Client: The target is a bacterial lasso peptide biosynthesis PqqD family chaperone: MTRKLAIYQASNVVAVKDQVSSDLEGESVILHLKSGTYYGLNDVGASIWNLIQEPKKVSELREAILEEYEVEPEQCEREILELLQQLAAKELIEVKNEAVV

The starting antibody Fv, numbered sequentially along each chain, is: VH: QVQLVQSGAEVKKPGASVKVSCKASGYTFTSYAIHWVRQAPGQGLEWMGRIIPSVNWIKYAPRLQDRVTMTRDTSTSTVYMELSSLRSEDTAVYYCARSPPGSGRYLDYWGQGTTVTVSS VL: DVVMTQSPLSLPVTLGQPASISCKSSQSLLNIYGYISLNWFQQRPGQSPRRLIYEISKRDSGVPDRFSGSGSGTDFTLKISRVEAEDVGVYYCMQKLNGRVTFGQGTRLEIK

Predicted complex (target, then binder):
Amino acid sequence: MTRKLAIYQASNVVAVKDQVSSDLEGESVILHLKSGTYYGLNDVGASIWNLIQEPKKVSELREAILEEYEVEPEQCEREILELLQQLAAKELIEVKNEAVV
Amino acid sequence: QVQLVQSGAEVKKPGASVKVSCKASGYTFTSYAIHWVRQAPGQGLEWMGRIIPSVNWIKYAPRLQDRVTMTRDTSTSTVYMELSSLRSEDTAVYYCARSPPGSGRYLDYWGQGTTVTVSS
Amino acid sequence: DVVMTQSPLSLPVTLGQPASISCKSSQSLLNIYGYISLNWFQQRPGQSPRRLIYEISKRDSGVPDRFSGSGSGTDFTLKISRVEAEDVGVYYCMQKLNGRVTFGQGTRLEIK
Repeated sequence: MTRKLAIYQASNVVAVKDQVSSDLEGESVILHLKSGTYYGLNDVGASIWNLIQEPKKVSELREAILEEYEVEPEQCEREILELLQQLAAKELIEVKNEAVV
Repeated sequence: QVQLVQSGAEVKKPGASVKVSCKASGYTFTSYAIHWVRQAPGQGLEWMGRIIPSVNWIKYAPRLQDRVTMTRDTSTSTVYMELSSLRSEDTAVYYCARSPPGSGRYLDYWGQGTTVTVSS
Repeated sequence: DVVMTQSPLSLPVTLGQPASISCKSSQSLLNIYGYISLNWFQQRPGQSPRRLIYEISKRDSGVPDRFSGSGSGTDFTLKISRVEAEDVGVYYCMQKLNGRVTFGQGTRLEIK
């Protein structure tokens, strides 16, 4: 069982460089180059994937998705974190947590 | 109080470009999307696209995507819309309008409009 | 690519009489979360547009209660129970689905 990575609203996430992705009718397909594994993303997941090609705070992702899609804020936050956990477990993203002073 | 103040009227020749500014005040600039909407004389409203300033996430209307560029400057709370390869049918009033995050309350405050005239 | 079709495009009305404007979408406006974003805007002569109705039927702040919105699926209606002189202008429906916005063609309301 893979250990769940700690991902918070203040966490920074970014897509790893060792992948190739393309859009298909508002969805994304990701090929993880080292494993040779394919991952599919729906429209909302594809939007998040495109945003994290550059480093983003999870809170910034939440605000952008809430503007883009009509969805309850609590559901939005839950689904973003679930997706990011899945991407992290597949080694498709890097997560950086800044030290709290 | 929320304000969106746009740059002044422009007169351009066909083939030129125009860049319209929209300066926001009275709210947290990075917390709201900015949309661009134009209206040709005697015609309806046409959505051109939107920018989410905090993440620089831009969507363009498909009909305009090859000619429109949207940018922002967070230090001056200003968004820009540039339309290239101008044609006479681009003569219109260009509006910026903001949208709060979430809910169905879109385009709650509008700029005053910027008249762009394209004449040969 | 959602098309919003308004009817009528021109609406002459006698003062004090009701008015009704139809807006029809080319596809369901229901998003994957079960919500519909359908709005109505008023543009008085020489002014920027003003939002009247959001979420199909909710009146914006300061909008008289003679304005009402209704509809479901692909068919939506704006009604004015008793038209006043200040209601002259163009009315637009607007949809937002998956971050993309389209307007209806507009309905010009005039006093005859």

Consultant: All structures and outcomes here are computed predictions, with no experimental check behind them.

Client: What does heavy-chain S103R+Y106T do? S103 grazes target E70, and Y106 hydrogen-bonds to it.

Consultant: It ranks better and becomes the working design. R103 rests against target E70 and V71 and forms a salt bridge with E72. T106 makes no lasting contact, but light-chain K96 gains a salt bridge to target E70. Pairing these acids probably helps, though neither edit can be credited alone.

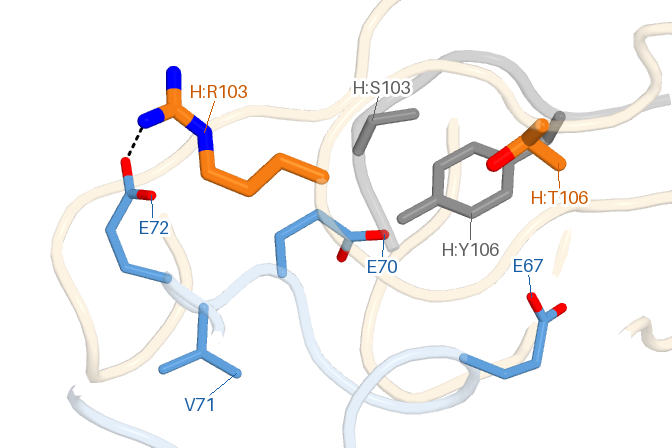
Heavy-chain S103R+Y106T near target E70, V71 and E72, with old side chains gray, new ones orange and target residues blue. Each close-up shows one of several predicted models, with close polar atoms joined by dashes; the text goes by what most predictions agree on, which may be fewer bonds.

Client: And light-chain S37D? The serine lies against target E70.

Consultant: Predicted binding is far weaker, with no reliable bound arrangement. An aspartate here would probably repel that glutamate.

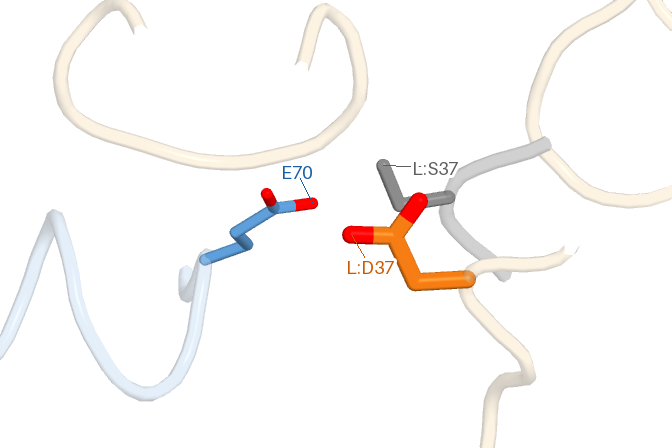
Light-chain S37D beside target E70.

Client: What about heavy-chain A33R + light-chain S37D? The original residues contact target E67 and E70, respectively.

Consultant: This variant ranks far worse and cannot be placed confidently. The arginine fails to rescue S37D, and its own effect remains unknown.

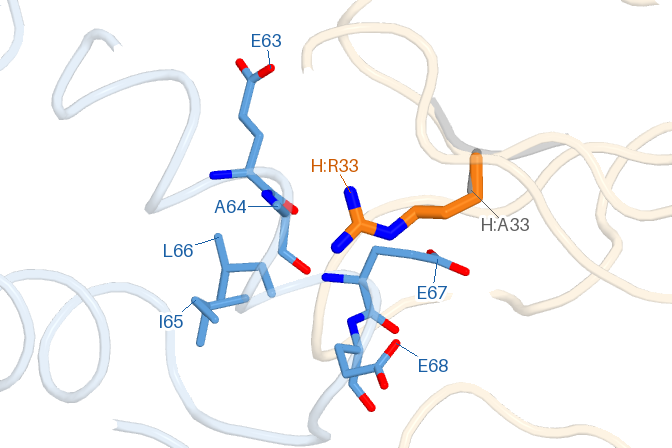
Heavy-chain A33R overlaid on the earlier design's pose, near target residues E63 to E68.

Client: Consider heavy-chain S31F+G102S with light-chain N31K+Y35K. S31 brushes target E63, while G102 and N31 hydrogen-bond to the backbones of target L66 and E70. Y35 contacts target E70 and hydrogen-bonds to E72.

Consultant: The predicted effect is strongly negative, and the pose is uncertain. Disturbed hydrogen bonds could be responsible. Adding lysines near an acidic surface evidently does not guarantee a gain.

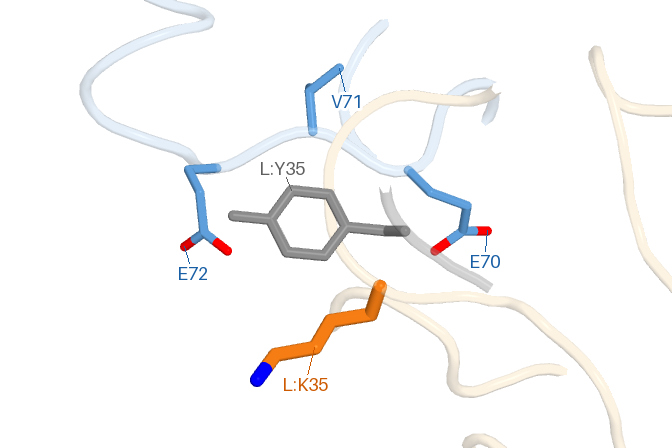
Light-chain Y35K near target E70, V71 and E72.

Client: How does heavy-chain H35N + light-chain S37Y fare? H35 just reaches target E67, and S37 sits against target E70.

Consultant: It is a much poorer predicted binder, without a dependable pose. Tyrosine may be too large for the serine's space, although H35N could also contribute.

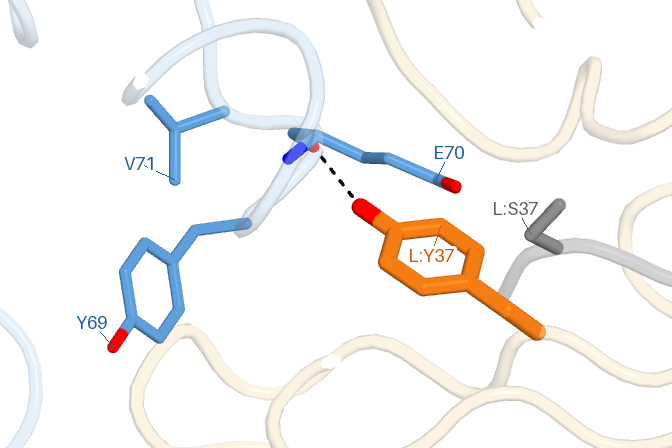
Light-chain S37Y near target Y69, E70 and V71.

Client: What about light-chain K96R? The lysine forms salt bridges with target E67 and E70 and hydrogen-bonds to the E67 backbone.

Consultant: It ranks worse. Arginine keeps the backbone bond and the bridge to target E70 but loses the bridge to E67, and light-chain N98 loses contact with target Y69. The charge is unchanged, so the broader head of arginine probably fits less well between the acids.

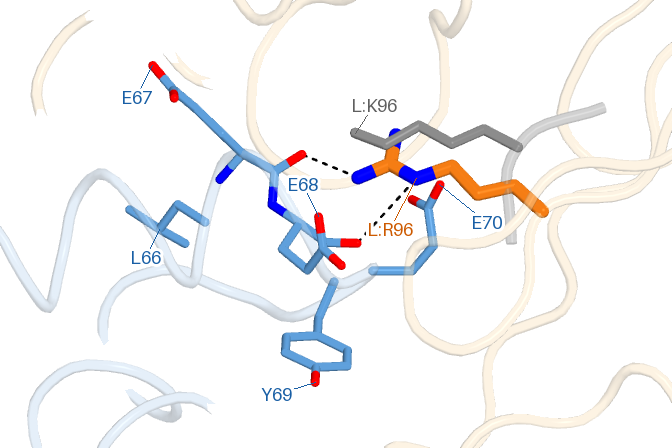
Light-chain K96R near target E67, E68 and E70.

Client: Take heavy-chain P101W with light-chain N31D+I32T+Y35I. P101 skims target E63, L66 and E67, and I32 skims target V44. N31 and Y35 hydrogen-bond to the target's E70 backbone and E72, respectively.

Consultant: Predicted binding is much weaker, and no trustworthy pose emerges. Tryptophan's bulk, the added acid and lost hydrogen bonds are all plausible causes that this variant cannot separate.

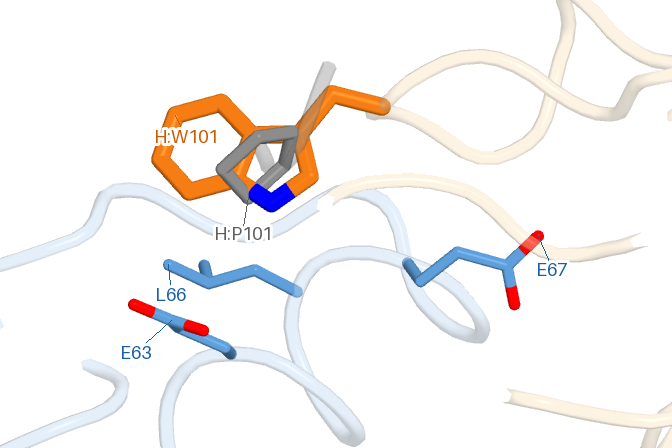
Heavy-chain P101W near target E63, L66 and E67.

Client: And light-chain K96Y, replacing the lysine that bridges target E67 and E70?

Consultant: That ranks far worse, with no reliable placement. Neutral tyrosine cannot form either salt bridge, which suggests that charge matters here as well as shape.

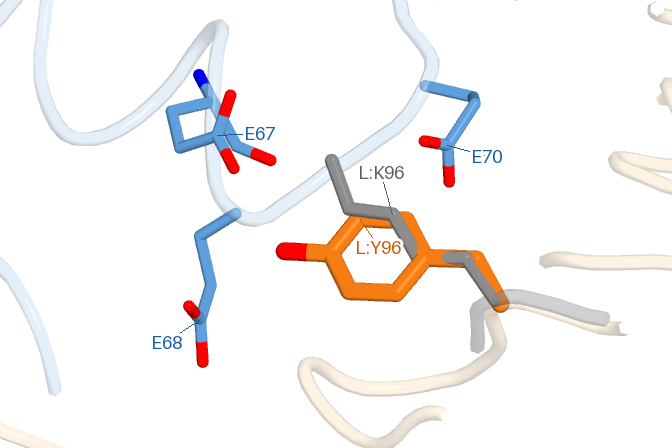
Light-chain K96Y overlaid on the earlier design's pose, near target E67, E68 and E70.

Client: Light-chain N98 leans on target Y69. What happens with N98G?

Consultant: The predicted effect is negative, and the pose becomes uncertain. Glycine removes the side chain and may also loosen the loop carrying light-chain K96.

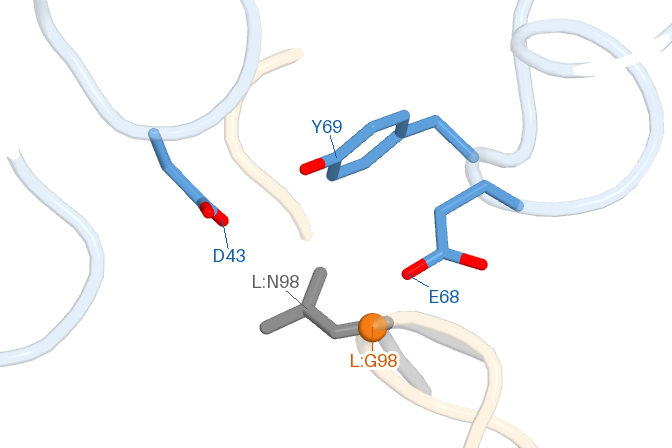
Light-chain N98G near target D43, E68 and Y69.

Client: What of heavy-chain I52M+G102H with light-chain K96Y+N98Y? I52 contacts target A64 and E67, and G102 bonds to the target's L66 backbone. K96 bridges target E67 and E70, while N98 meets target Y69.

Consultant: This is a far poorer predicted binder, with no settled pose. K96Y was already very costly alone, so little can be inferred about the other edits.

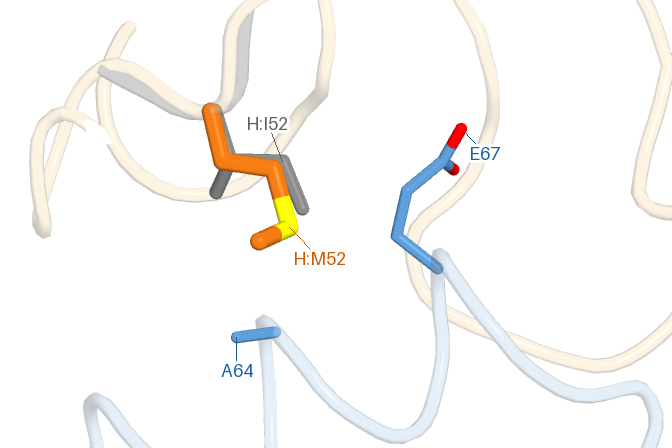
Heavy-chain I52M overlaid on the earlier design's pose, near target A64 and E67.

Client: How about heavy-chain P100A+G102E with light-chain Y33D+Y35M? P100 grazes target E67, and G102 bonds to target L66. Y33 lies against target V44, Y69, V71 and Q75, and Y35 engages target E70 and E72.

Consultant: It ranks about the same, so the working design stays. E102 and M35 have no steady contacts, while D33 touches target V71 and hydrogen-bonds to the E72 backbone. Heavy-chain S99, P101 and T106 pick up target E67, E63 and E70, respectively, perhaps offsetting the losses.

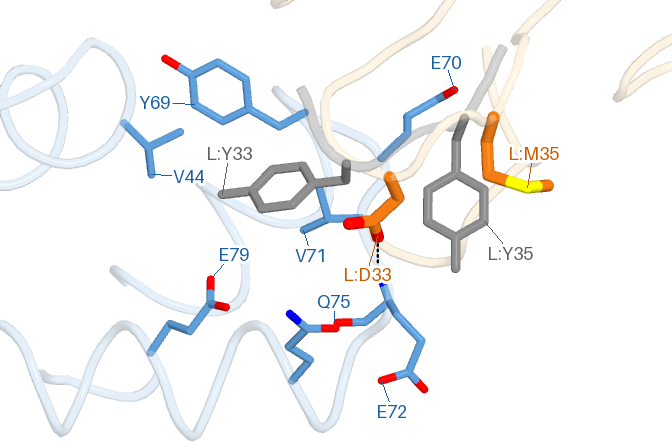
Light-chain Y33D+Y35M near target V44, E70, V71, E72 and Q75.

Client: Light-chain I32 only brushes target V44. What does I32R do?

Consultant: Predicted binding is stronger, and the edit joins the working design. R32 forms a salt bridge with target D43. The long, positive side chain likely helps by reaching an acid that isoleucine could not pair with.

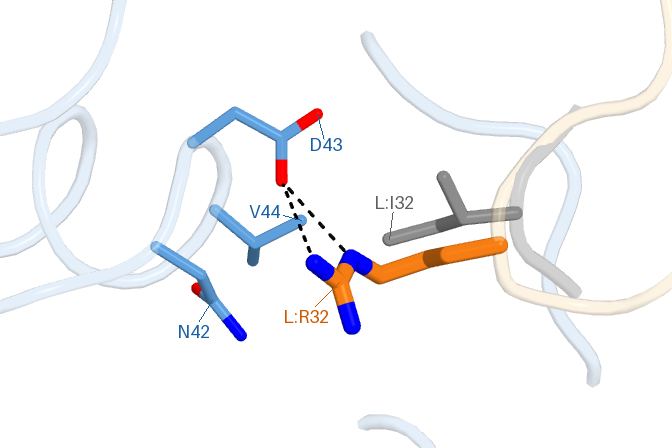
Light-chain I32R near target N42, D43 and V44.

Client: Consider heavy-chain S54R+K59V with light-chain Y33R+G99A. S54 and G99 lightly touch target E60 and E68, respectively. K59 forms a salt bridge with target E68, and Y33 rests on target V71 and Q75.

Consultant: The variant ranks far worse and lacks a credible pose. Losing the lysine's salt bridge is one reasonable explanation, but any of the edits could contribute.

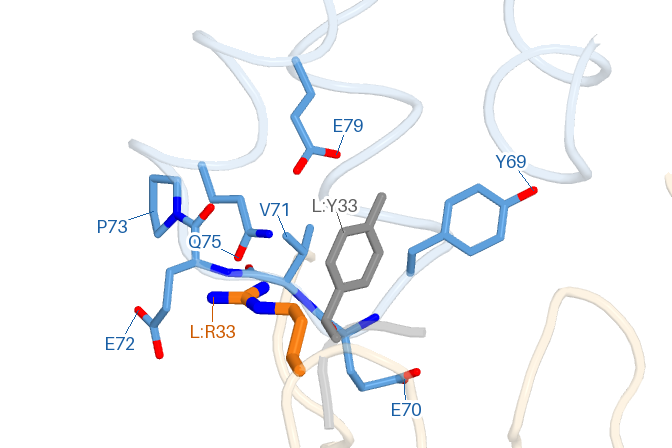
Light-chain Y33R overlaid on the earlier design's pose, near target V71, Q75 and E79.

Client: And heavy-chain S31D+G102R+R105G with light-chain V101I? S31 grazes target E67, G102 has its backbone bond to target L66, and R105 and V101 make no consistent contact.

Consultant: The predicted effect is positive, and all these edits enter the working design. R102 keeps the backbone bond, lies against target L66 and P73, and forms a salt bridge with E63, despite the target's positive R62 nearby. D31 still only grazes target E67, and G105 and I101 remain unengaged. Heavy-chain A33 gains a backbone hydrogen bond to target E67, while light-chain N98 loses target Y69. The new arginine contacts may contribute, but no edit is isolated.

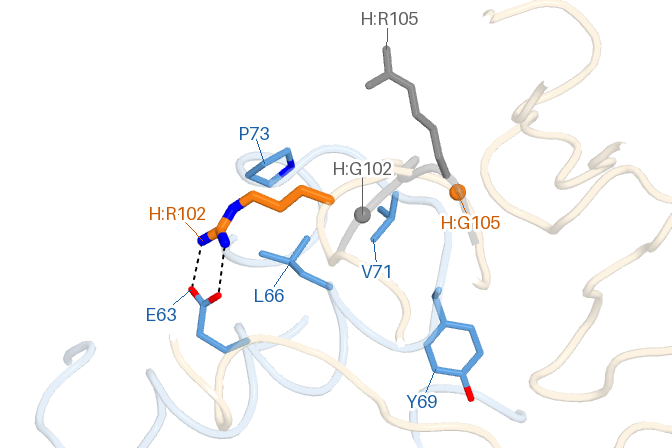
Heavy-chain G102R+R105G near target E63, L66 and P73.

Client: What does light-chain N31D do alone? The asparagine hydrogen-bonds to the backbone of target E70.

Consultant: Predicted binding is far weaker. D31 hardly reaches target E70, and light-chain Y35 loses its contacts with target V71 and E72. Aspartate resembles asparagine in size, but it lacks the hydrogen-bond donor and brings negative charge toward an acidic loop, which probably explains the drop.

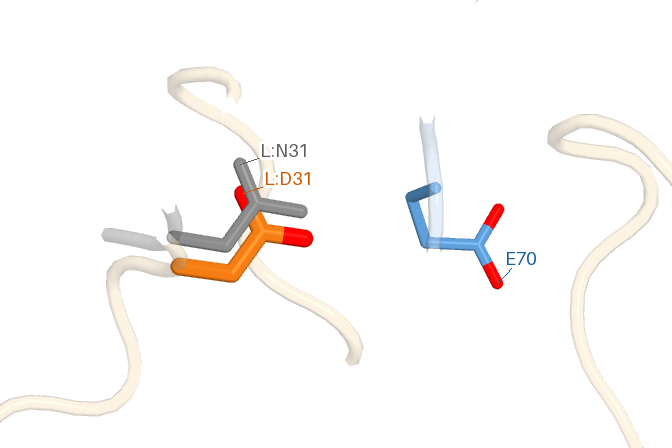
Light-chain N31D beside target E70.

Client: And light-chain K96L? The lysine now bonds to the target's E68 backbone and bridges to E70.

Consultant: It ranks far worse. Leucine only skims those residues. As with tyrosine, the likely cost is the missing charged tip.

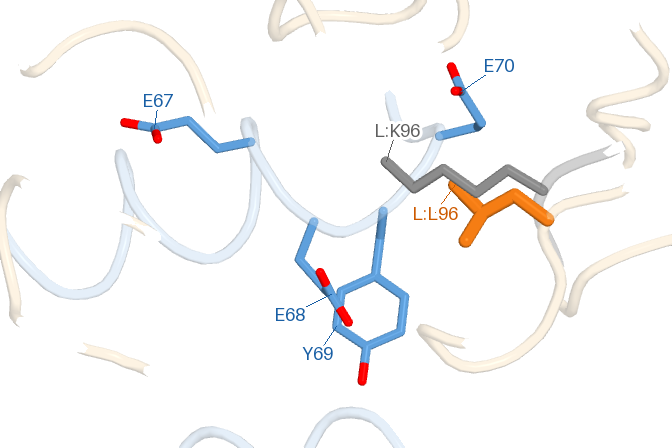
Light-chain K96L near target E67, E68 and E70.

Client: Heavy-chain Y32 makes marginal contact with target E67. What about Y32F?

Consultant: Predicted binding is essentially unchanged, and the working design keeps tyrosine. Phenylalanine makes the same faint contact, so the hydroxyl seems to add little.

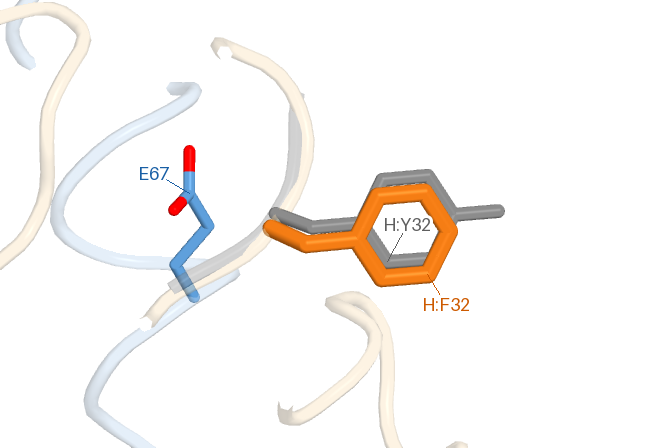
Heavy-chain Y32F beside target E67.

Client: What happens with light-chain R32M+Y33L? R32 touches target N42 and bridges to D43, while Y33 covers target V44, V71 and Q75.

Consultant: It is a much poorer predicted binder, with an unresolved pose. Methionine cannot keep the salt bridge, and leucine offers less surface than tyrosine, so both may matter.

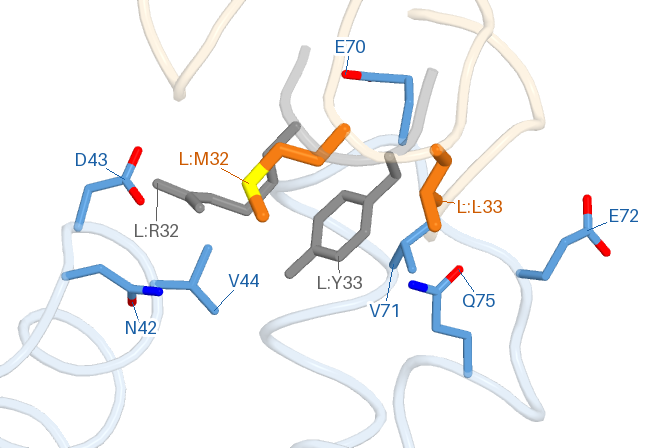
Light-chain R32M+Y33L overlaid on the earlier design's pose, near target N42, D43, V44, V71 and Q75.

Client: Which design comes out best overall?

Consultant: The one carrying heavy-chain S31D+G102R+S103R+R105G+Y106T and light-chain I32R+V101I. It ranks far better than the start and has a confidently predicted interface. Its sequence is: VH: QVQLVQSGAEVKKPGASVKVSCKASGYTFTDYAIHWVRQAPGQGLEWMGRIIPSVNWIKYAPRLQDRVTMTRDTSTSTVYMELSSLRSEDTAVYYCARSPPRRGGTLDYWGQGTTVTVSS VL: DVVMTQSPLSLPVTLGQPASISCKSSQSLLNRYGYISLNWFQQRPGQSPRRLIYEISKRDSGVPDRFSGSGSGTDFTLKISRVEAEDVGVYYCMQKLNGRITFGQGTRLEIK

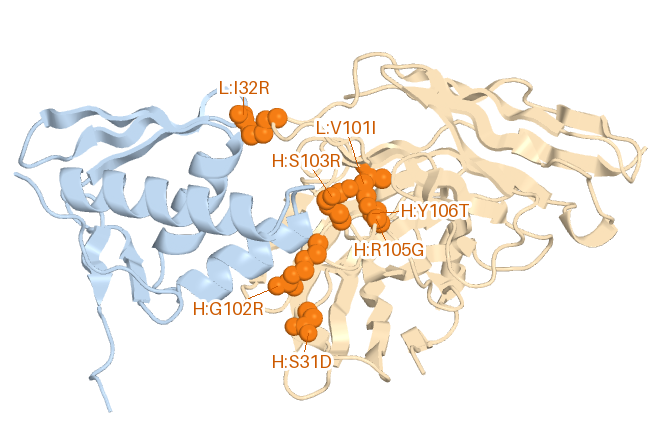
The whole final complex, with the target pale blue, the binder pale orange and side chains that differ from the start as orange spheres.

Client: So what does this target want from a binder?

Consultant: The predictions favor well-placed positive side chains against its acidic surface. Heavy-chain R102 and R103 pair with target E63 and E72, heavy-chain R50 and K59 with target E68, and light-chain R32 with target D43. At light-chain 96, facing target E70, lysine is preferred to arginine and strongly preferred to tyrosine or leucine.

Around target E70, they also favor a neutral hydrogen-bond donor at light-chain 31 and a small, uncharged residue at light-chain 37. Heavy-chain I52, V55 and W57 supply hydrophobic contact around target L51, A64 and I65, though none is varied alone. Light-chain Y33 and Y35 cover the region around target V71, yet one combination replaces both without a clear cost.

The main things to avoid are acids at light-chain 31 or 37, replacing light-chain K96, glycine at light-chain 98 and, less certainly, bulk at light-chain 37.